# Editing an antibody Fv against a DUF1934 domain-containing protein

The target, a DUF1934 domain-containing protein: MKIKIKSLDNFKQNYEKLFELEKIINLEEKKEYHYKDEYGNCKIIDKIDSIEIYRHGEINSKQIFKNNKNTSFTYITTKFRGKYEIFTKKFEKENGKIVLEYDIIHSNEIINSINLEIQLINI

The starting Fv, with VH and VL each numbered sequentially: VH: QITLKESGPTLVKPTQTLTLTCTFSGFSLNTFNIAVSWIRQPPGKALEWLASIGFPDRKFNNPSLKSRLTVTKDTSKNQVVLTMTNMDPVDTATYYCARIKIPLFPVGGLDVWGQGTLVTVSS VL: DIQMTQSPSSLSTSVGDRVTITCRASQGISAFLAWYQQKPGKAPKLLIYAASSLQSGVASRFSGSGSGTDFTFTISSLQPEDVATYFCQQDKSTVDTFGQGTKLEIK

Structure prediction before any mutation:
């Protein structure tokens, strides 16, 4: 089983990659998807009313998504570090697909807007 | 929409201080995740990174040139300034400023470059 | 400093050929690697970032692969306009370094 990550930002930057899932953890109130990307370990936590994305390795980050709410985003690399806010404008889950539209906010200014799709792929 | 342009003297005498200005449009250096780099290229030779400056006050200088380099920004003018002391004929090169690819996720690359300015160091 | 070594230094091939250029880092850089195209008298142009991600507006015949220390840049079918010098760059450390470049020519 694979996971496809696809994004488009307001600078017309596209990202699309397919990763092998290392494991899936099913718990009563959440499902966790674990995979590796080119920067380290990645974990997506799918909860009823939130999505959380963690990266650990050469990129260390935590992104929290809740519909129509301000949530936190932390991002740390060797060269850059910061705390941001996320405001999620669209939060949809359907047929193994998660669609998030959100703003990244710093100092009360929108610094980027992202359309993110996360999709589970069976053979 | 995003542009950078290098300006400053094209001829400098040995031992003088070079001051180059990068003037940009389409983005701001007051946002947390924006950075600009200075790169030079001697005629017919490889690119050499000189310095980077970003938000909040993240500055990085090439350690082989560290005592000679100062990089500053003027956010009210959309400018980054490179100062390089004790110029020598071996410093003859085309000097570029370029934007680091942020706030992209993942980060990386110098996505927009100025056209470059040739600086000749000669007696 | 992290040294970047490109191979080959120059390459002469025919239109339609597959071109492969390699870049090796002196220590692990994960995927903090970019590829640039530079034509004579012009500024470099970003082609590939994050080792394998295609920059917006770049033709699909360009690709990159690798992680860690060994990286490959490929042109699947060489076109006349691809005559240029190609550079890799690591941006993992606070000291950016470029490869020495690969000059690509058409026979």
């Amino acid at each position: 089983m694979k996971i496809k990550i696809k994004s488009l930002d307001n600078f017309k930057q596209n990202y699309e990659k397919l990763f092998e899932l290392e494991k899936i953890i099913n718990l009563e109130e959440k499902k966790e998807y674990h995979y590796k990307d080119e920067y380290g370990n990645c974990k997506i936590i799918d909860k009823i009313d939130s999505i959380e994305i963690y990266r650990h390795g050469e990129i260390n980050s935590k992104q929290i998504f809740k519909n129509n709410k301000n949530t936190s985003f932390t991002y740390i690399t060797t060269k850059f570090r910061g705390k941001y806010e996320i405001f999620t404008k669209k939060f949809e889950k359907e047929n193994g697909k998660i669609v998030l539209e959100y703003d990244i906010i710093h100092s009360n200014e929108i610094i980027n807007s992202i359309n993110l799709e996360i999709q589970l792929i069976n053979i | 929409q995003i542009t950078l342009k290098e300006s400053g003297p094209t001829l400098v005498k040995p031992t003088q201080t070079l001051t180059l200005t990068c003037t940009f449009s389409g983005f701001s250096l007051n946002t947390f995740n924006i950075a600009v780099s200075w790169i030079r290229q001697p005629p017919g030779k490889a690119l050499e990174w000189l310095a980077s400056i970003g938000f909040p006050d993240r500055k990085f200088n090439n350690p082989s040139l560290k005592s000679r380099l100062t990089v500053t920004k003027d956010t009210s003018k959309n400018q980054v300034v490179l100062t390089m002391t004790n110029m020598d004929p071996v410093d003859t090169a085309t000097y570029y400023c370029a934007r680091i690819k942020i706030p992209l996720f993942p980060v990386g690359g110098l996505d927009v470059w100025g056209q470059g300015t040739l600086v000749t160091v000669s007696s | 400093d992290i040294q970047m070594t490109q191979s080959p230094s120059s390459l002469s091939t025919s239109v339609g050929d597959r071109v492969t250029i390699t870049c090796r880092a002196s220590q692990g850089i994960s995927a903090f690697l970019a590829w640039y195209q530079q034509k004579p008298g012009k500024a470099p142009k970003l082609l590939i970032y994050a080792a394998s991600s295609l920059q917006s507006g770049v033709a699909s015949r360009f690709s990159g692969s690798g992680s860690g220390t060994d990286f490959t840049f490929t042109i699947s079918s060489l076109q006349p306009e691809d005559v240029a010098t190609y550079f890799c760059q690591q941006d993992k450390s606070t000291v950016d370094t470029f490869g020495q470049g690969t000059k690509l020519e058409i026979k």

Every structure here, and every verdict on binding, is computed rather than measured.

## VH I100->V, VH P103->L and VL S56->N

With VH I100->V, VH P103->L and VL S56->N, does the binder become less sticky toward the target?

No, it is predicted to be about as sticky as the starting design, which remains the reference. The shorter VH V100 loses target F80, and VL N56 gives up a hydrogen bond to the target K12 backbone. These losses may be offset as VH L103 settles against target Q13 and VH F32 picks up target F80.

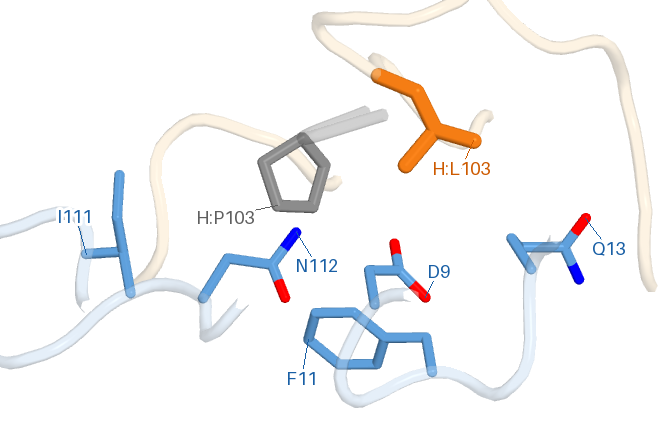
VH P103->L, old side chain gray and new orange, with target residues including F11, Q13 and N112 in blue. Throughout, dashed lines are the polar contacts of just the one model drawn; only those that persist from model to model count as bonds in the text.

## VH N33->Y, VL A50->L and VL S93->T

Is the variant with VH N33->Y, VL A50->L and VL S93->T worth pursuing for binding?

No, it is predicted to bind far worse. The original residues only graze the target: VH N33 at Y84 and I111, VL A50 at K17 and Y39, and VL S93 at K79. Larger side chains may not fit there, but the variant yields no reliable structure to check.

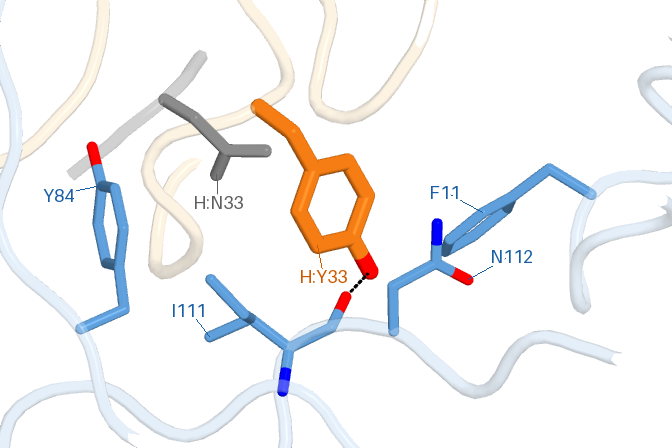
VH N33->Y with target F11, Y84, I111 and N112.

## VH F32->S, VL A31->D and VL F32->N

Would VH F32->S, VL A31->D and VL F32->N make a stronger or a weaker candidate?

Much weaker, the prediction suggests, and its placement is uncertain. In the reference, VH F32 lies against target R81, G82 and Y84, and VL F32 against target Y39 and E58. Removing both rings probably costs packing, while VL D31 may repel target E38, which the alanine touches.

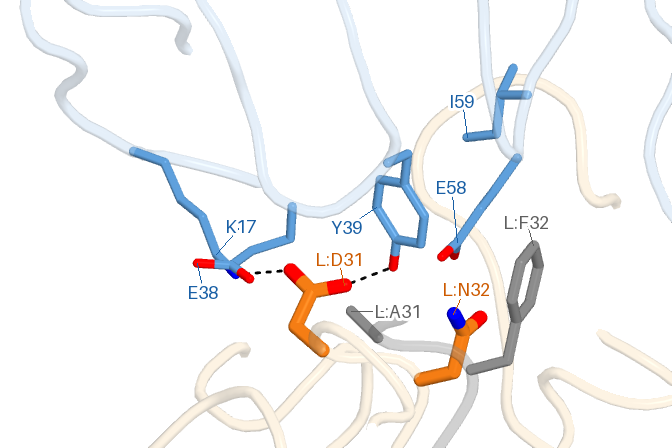
VL A31->D and F32->N with target E38, Y39 and E58.

## VH V36->I, VH K101->R and VL T94->V

Are VH V36->I, VH K101->R and VL T94->V likely to harm binding?

No, they are predicted to be neutral, and the reference stays. VH R101 exchanges lysine's hydrogen bond to target Q13 for a salt bridge with target D9 and contact with F11, while VH P106 loses target Y39. The other edited positions contribute little contact before or after.

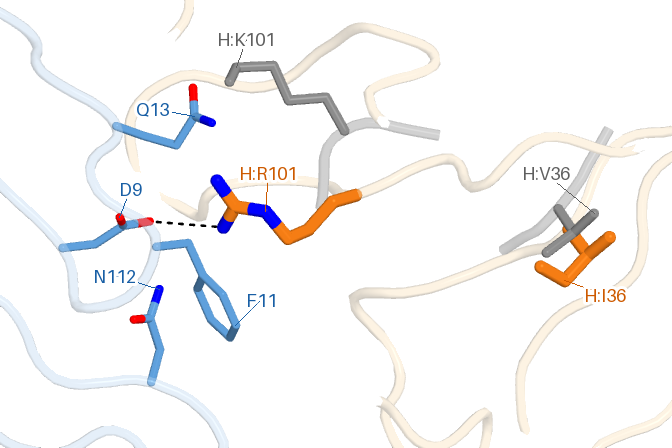
VH K101->R and V36->I with target D9, F11 and Q13.

## VH F55->Y, VH I102->F and VL Y49->Q

Where does the variant with VH F55->Y, VH I102->F and VL Y49->Q belong: stronger binder, weaker binder or no change?

Weaker binder, as modelled. Beforehand, VH F55 rests on target H106, VH I102 meets target F80, and VL Y49 hydrogen-bonds to the target N14 backbone. Any of these could be disturbed, but without a trustworthy complex the cause stays open.

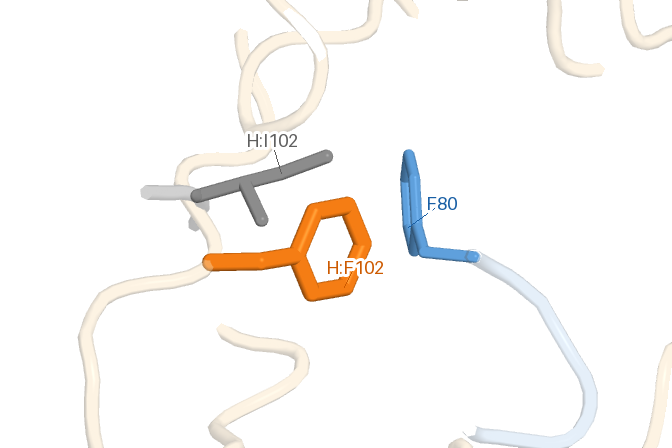
VH I102->F with target F80.

## VL F32->Y, A50->F and D91->N

Do VL F32->Y, A50->F and D91->N make the binder less sticky?

Yes, far less sticky by prediction, with no dependable binding arrangement. VL Y32 adds a hydroxyl to the ring beside target Y39 and E58, and VL N91 removes a charge near target K79. Both variants that enlarge VL A50 fare badly, hinting at limited room there, though neither isolates that edit.

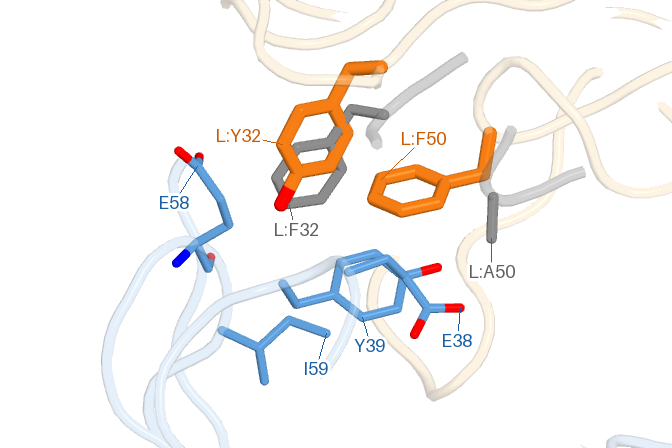
VL F32->Y and A50->F with target E38, Y39 and E58.

## VL S30->T, F32->V and Y49->W

Is the variant with VL S30->T, F32->V and Y49->W worth pursuing?

No, it is expected to bind worse. Valine offers less surface than VL F32 for target Y39 and E58, and tryptophan may not reproduce the hydrogen bond from VL Y49 to target N14. VL S30 only brushes target E38 and E58. These explanations are tentative, since the variant cannot be placed reliably.

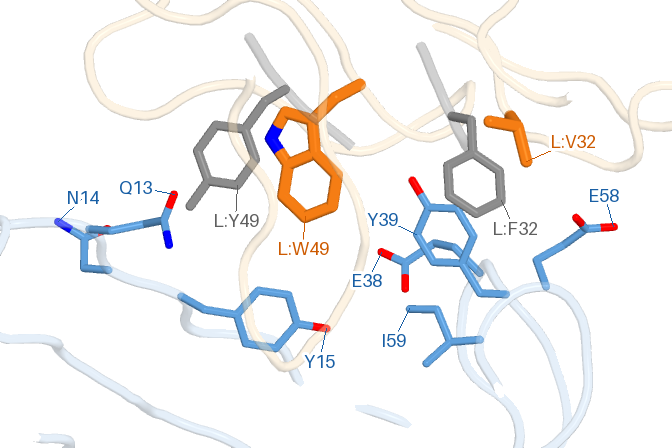
VL F32->V and Y49->W with target N14, Y39 and E58.

## VH F105->N, VL A31->K and VL S53->N

Would VH F105->N, VL A31->K and VL S53->N give a stronger or a weaker candidate?

Weaker, it seems from the prediction. VH N105 touches target Y15 and hydrogen-bonds to target R55, but loses the ring's packing against that arginine. VL K31 keeps target E38 but drops alanine's packing and backbone hydrogen bond with target Y39. A new hydrogen bond from VL N53 to target K17 apparently does not make up the difference.

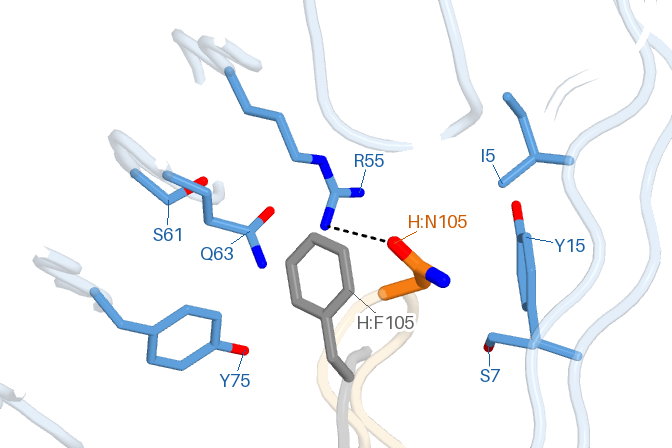
VH F105->N with target Y15, R55 and Q63.

## VH P103->L, VH L104->Q and VL S93->E

Are VH P103->L, VH L104->Q and VL S93->E likely to be harmful?

No, computed binding is about the same, so they are not kept. VH L103 again reaches target Q13. Where leucine has no lasting contact, VH Q104 hydrogen-bonds to target Q63 and Y102 and, through its backbone, R55. VL E93 merely skims target T78 and K79. The cost of stripping water from glutamine may cancel its new bonds.

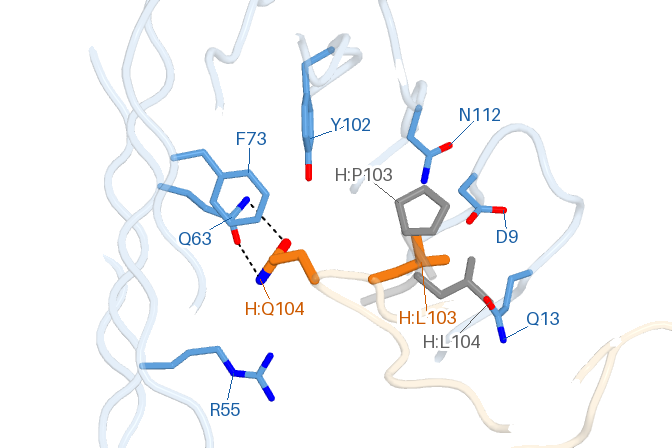
VH L104->Q and P103->L with target Q13, R55, Q63 and Y102, the old binder overlaid on the new pose.

## VH T31->A, VL S53->K and VL K92->A

Which bin fits VH T31->A, VL S53->K and VL K92->A: stronger binder, weaker binder or no change?

Weaker binder, by a large predicted margin. The alanines remove side chains that touch target I111 (VH T31) and form a salt bridge with target E58 (VL K92). VL K53 also puts positive charge near target K17. Each is a plausible cause, and no credible structure emerges to distinguish them.

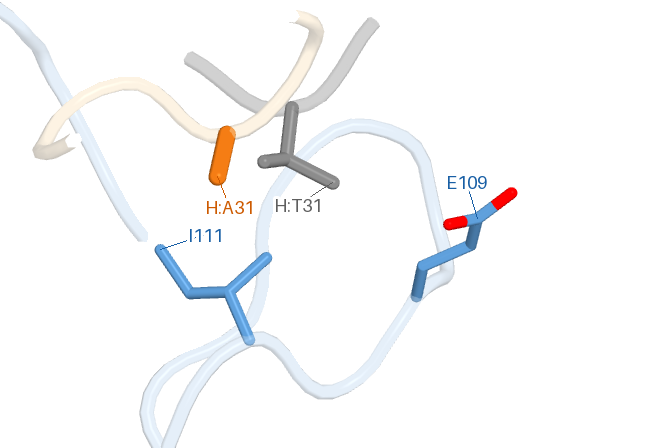
VH T31->A with target E109 and I111, the variant overlaid on the earlier design's pose.

## VH F55->L, P103->H and F105->Y

With VH F55->L, P103->H and F105->Y, does the binder become less sticky?

No, it is predicted to become stickier, and this variant is the new reference. Where proline hardly reaches the target, VH H103 hydrogen-bonds to target S7 and nestles against D9 and Q13. VH Y105 hydrogen-bonds to target R55 while keeping the packing that asparagine lacks. Together, these gains may outweigh losses such as the contact between VH F55 and target H106.

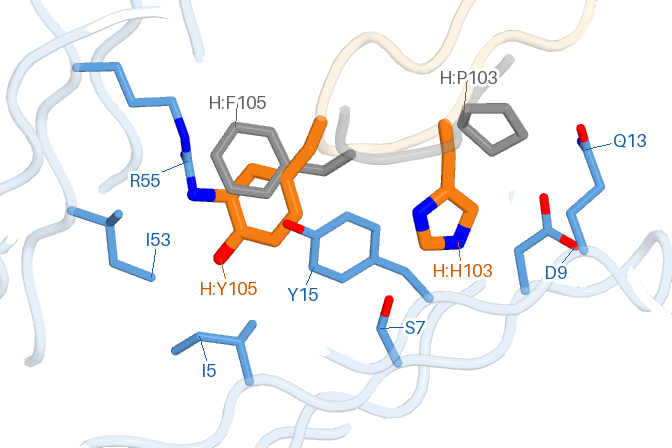
VH P103->H and F105->Y with target S7, D9, Q13 and R55, the old binder overlaid on the new pose.

## VH I100->W, VL F32->I and VL T94->L

Is the variant with VH I100->W, VL F32->I and VL T94->L worth pursuing for binding?

No, its modelled binding is far worse. VH W100 loses target F80, and the hydrogen bond from VH H103 to target S7 disappears. VL I32 still meets target Y39 and E58, and VL L94 engages target T78 and K79. Since the VH V100 variant also loses that position's F80 contact without penalty, tryptophan's bulk or the missing VL ring may matter more.

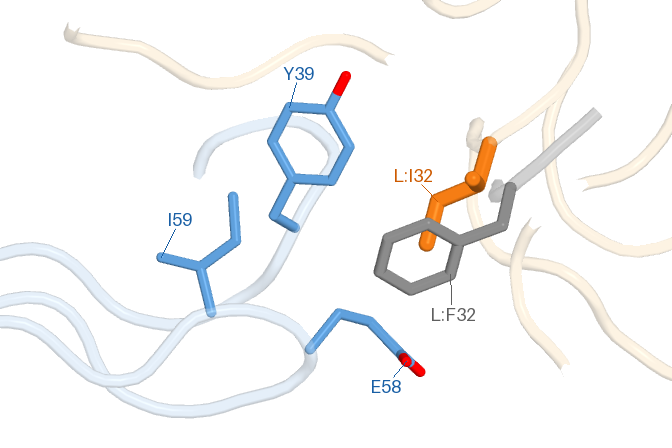
VL F32->I with target Y39, E58 and I59.

## VH K101->R, I102->Q and L104->I

Would VH K101->R, I102->Q and L104->I make a stronger or a weaker candidate?

Stronger, according to the prediction, and it becomes the reference. VH I104 fits against target F73, Y102 and I114, which leucine only grazes, so its branching may suit this hydrophobic patch. VH Q102 keeps a backbone hydrogen bond to target Q13 and adds contact with target F80. VH R101 bonds to the target N14 backbone, although the same edit also appears in a neutral variant.

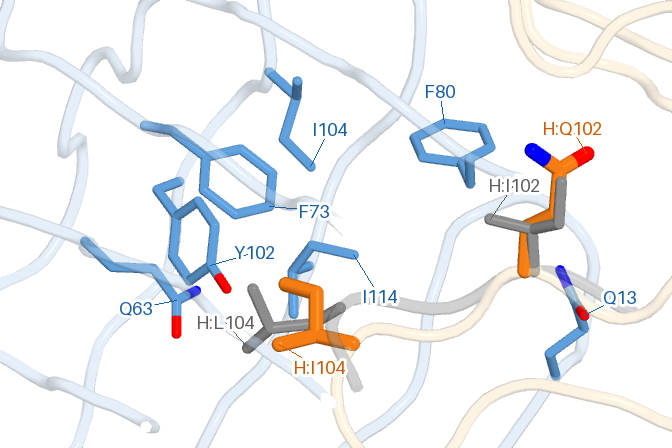
VH L104->I and I102->Q with target F73, F80, Y102 and I114.

## VH P106->M, VH V107->G and VL D91->H

Are VH P106->M, VH V107->G and VL D91->H likely to harm binding?

No, they are predicted to help, and they join the reference. VH M106 retains proline's contacts with target Y15 and Y39. VH G107 trades packing against target Y75 for a backbone hydrogen bond to target Y39, while VL H91 loses one to target K79. The binder shifts, bringing VH F32 onto target F73 and Y75, perhaps because the edited VH loop is more flexible.

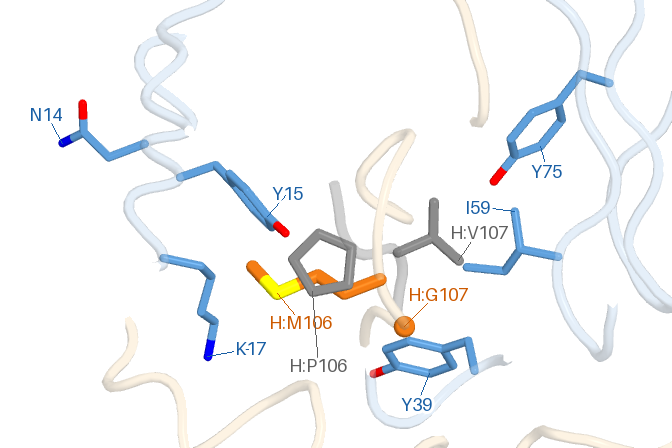
VH P106->M and V107->G with target Y15, Y39 and Y75.

## VH N30->G, VH F60->W and VL S93->P

How do VH N30->G, VH F60->W and VL S93->P sort: stronger binder, weaker binder or no change?

Weaker binder, as computed, so the reference stands. VH G30 loses asparagine's hydrogen bond to target E109, and VL P93 loses a backbone hydrogen bond to target K79. VH W60 leans on target K79 just as phenylalanine does. VH F32 also loses its contact with target I104 and its backbone bond to I111, suggesting that its loop is unsettled.

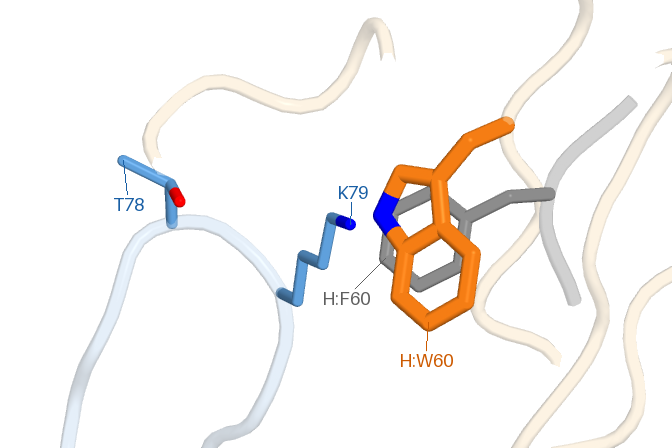
VH F60->W with target T78 and K79.

## What does this target want from a binder?

The best design, predicted to bind far better than the start, carries VH F55->L, K101->R, I102->Q, P103->H, L104->I, F105->Y, P106->M and V107->G, plus VL D91->H.

Its sequence: VH: QITLKESGPTLVKPTQTLTLTCTFSGFSLNTFNIAVSWIRQPPGKALEWLASIGLPDRKFNNPSLKSRLTVTKDTSKNQVVLTMTNMDPVDTATYYCARIRQHIYMGGGLDVWGQGTLVTVSS VL: DIQMTQSPSSLSTSVGDRVTITCRASQGISAFLAWYQQKPGKAPKLLIYAASSLQSGVASRFSGSGSGTDFTFTISSLQPEDVATYFCQQHKSTVDTFGQGTKLEIK

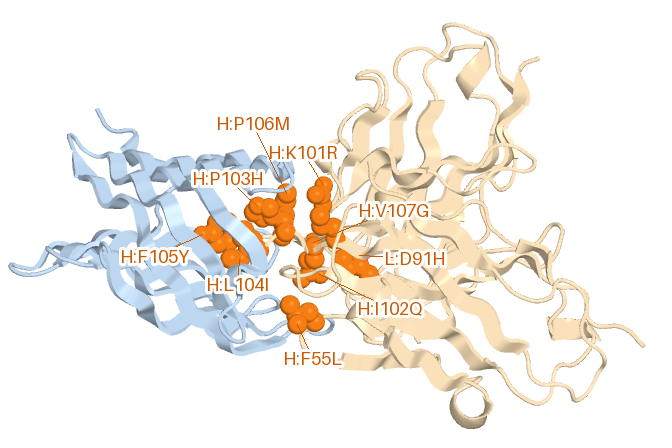
The final complex, target pale blue and binder pale orange, with side chains that differ from the start as orange spheres.

The predictions favor a third VH binding loop that combines packing with hydrogen bonds, though no edit is tested alone. Polar VH Q102 bonds to target Y75 and T77, and VH H103 to target S7. Branched, hydrophobic VH I104 covers target F73 and Y75, and aromatic VH Y105 lies against target Y15 and R55. Flexible VH M106 and G107 meet target Y39.

Around that loop, they favor keeping phenylalanine at VH 32 for target F73, Y75 and Y84, and at VL 32 for target Y39, E58 and I59. They also favor a small VL A31, a hydrogen-bonding VH N30, and the salt bridges from VL K92 to target E58 and VL D96 to target K79.

They lean against bulk at VL 50 or VH 100, charge at VL 31, proline at VL 93, and replacing VL Y49. Extra hydrogen bonds do not by themselves ensure better predicted binding, especially where aromatic packing is given up.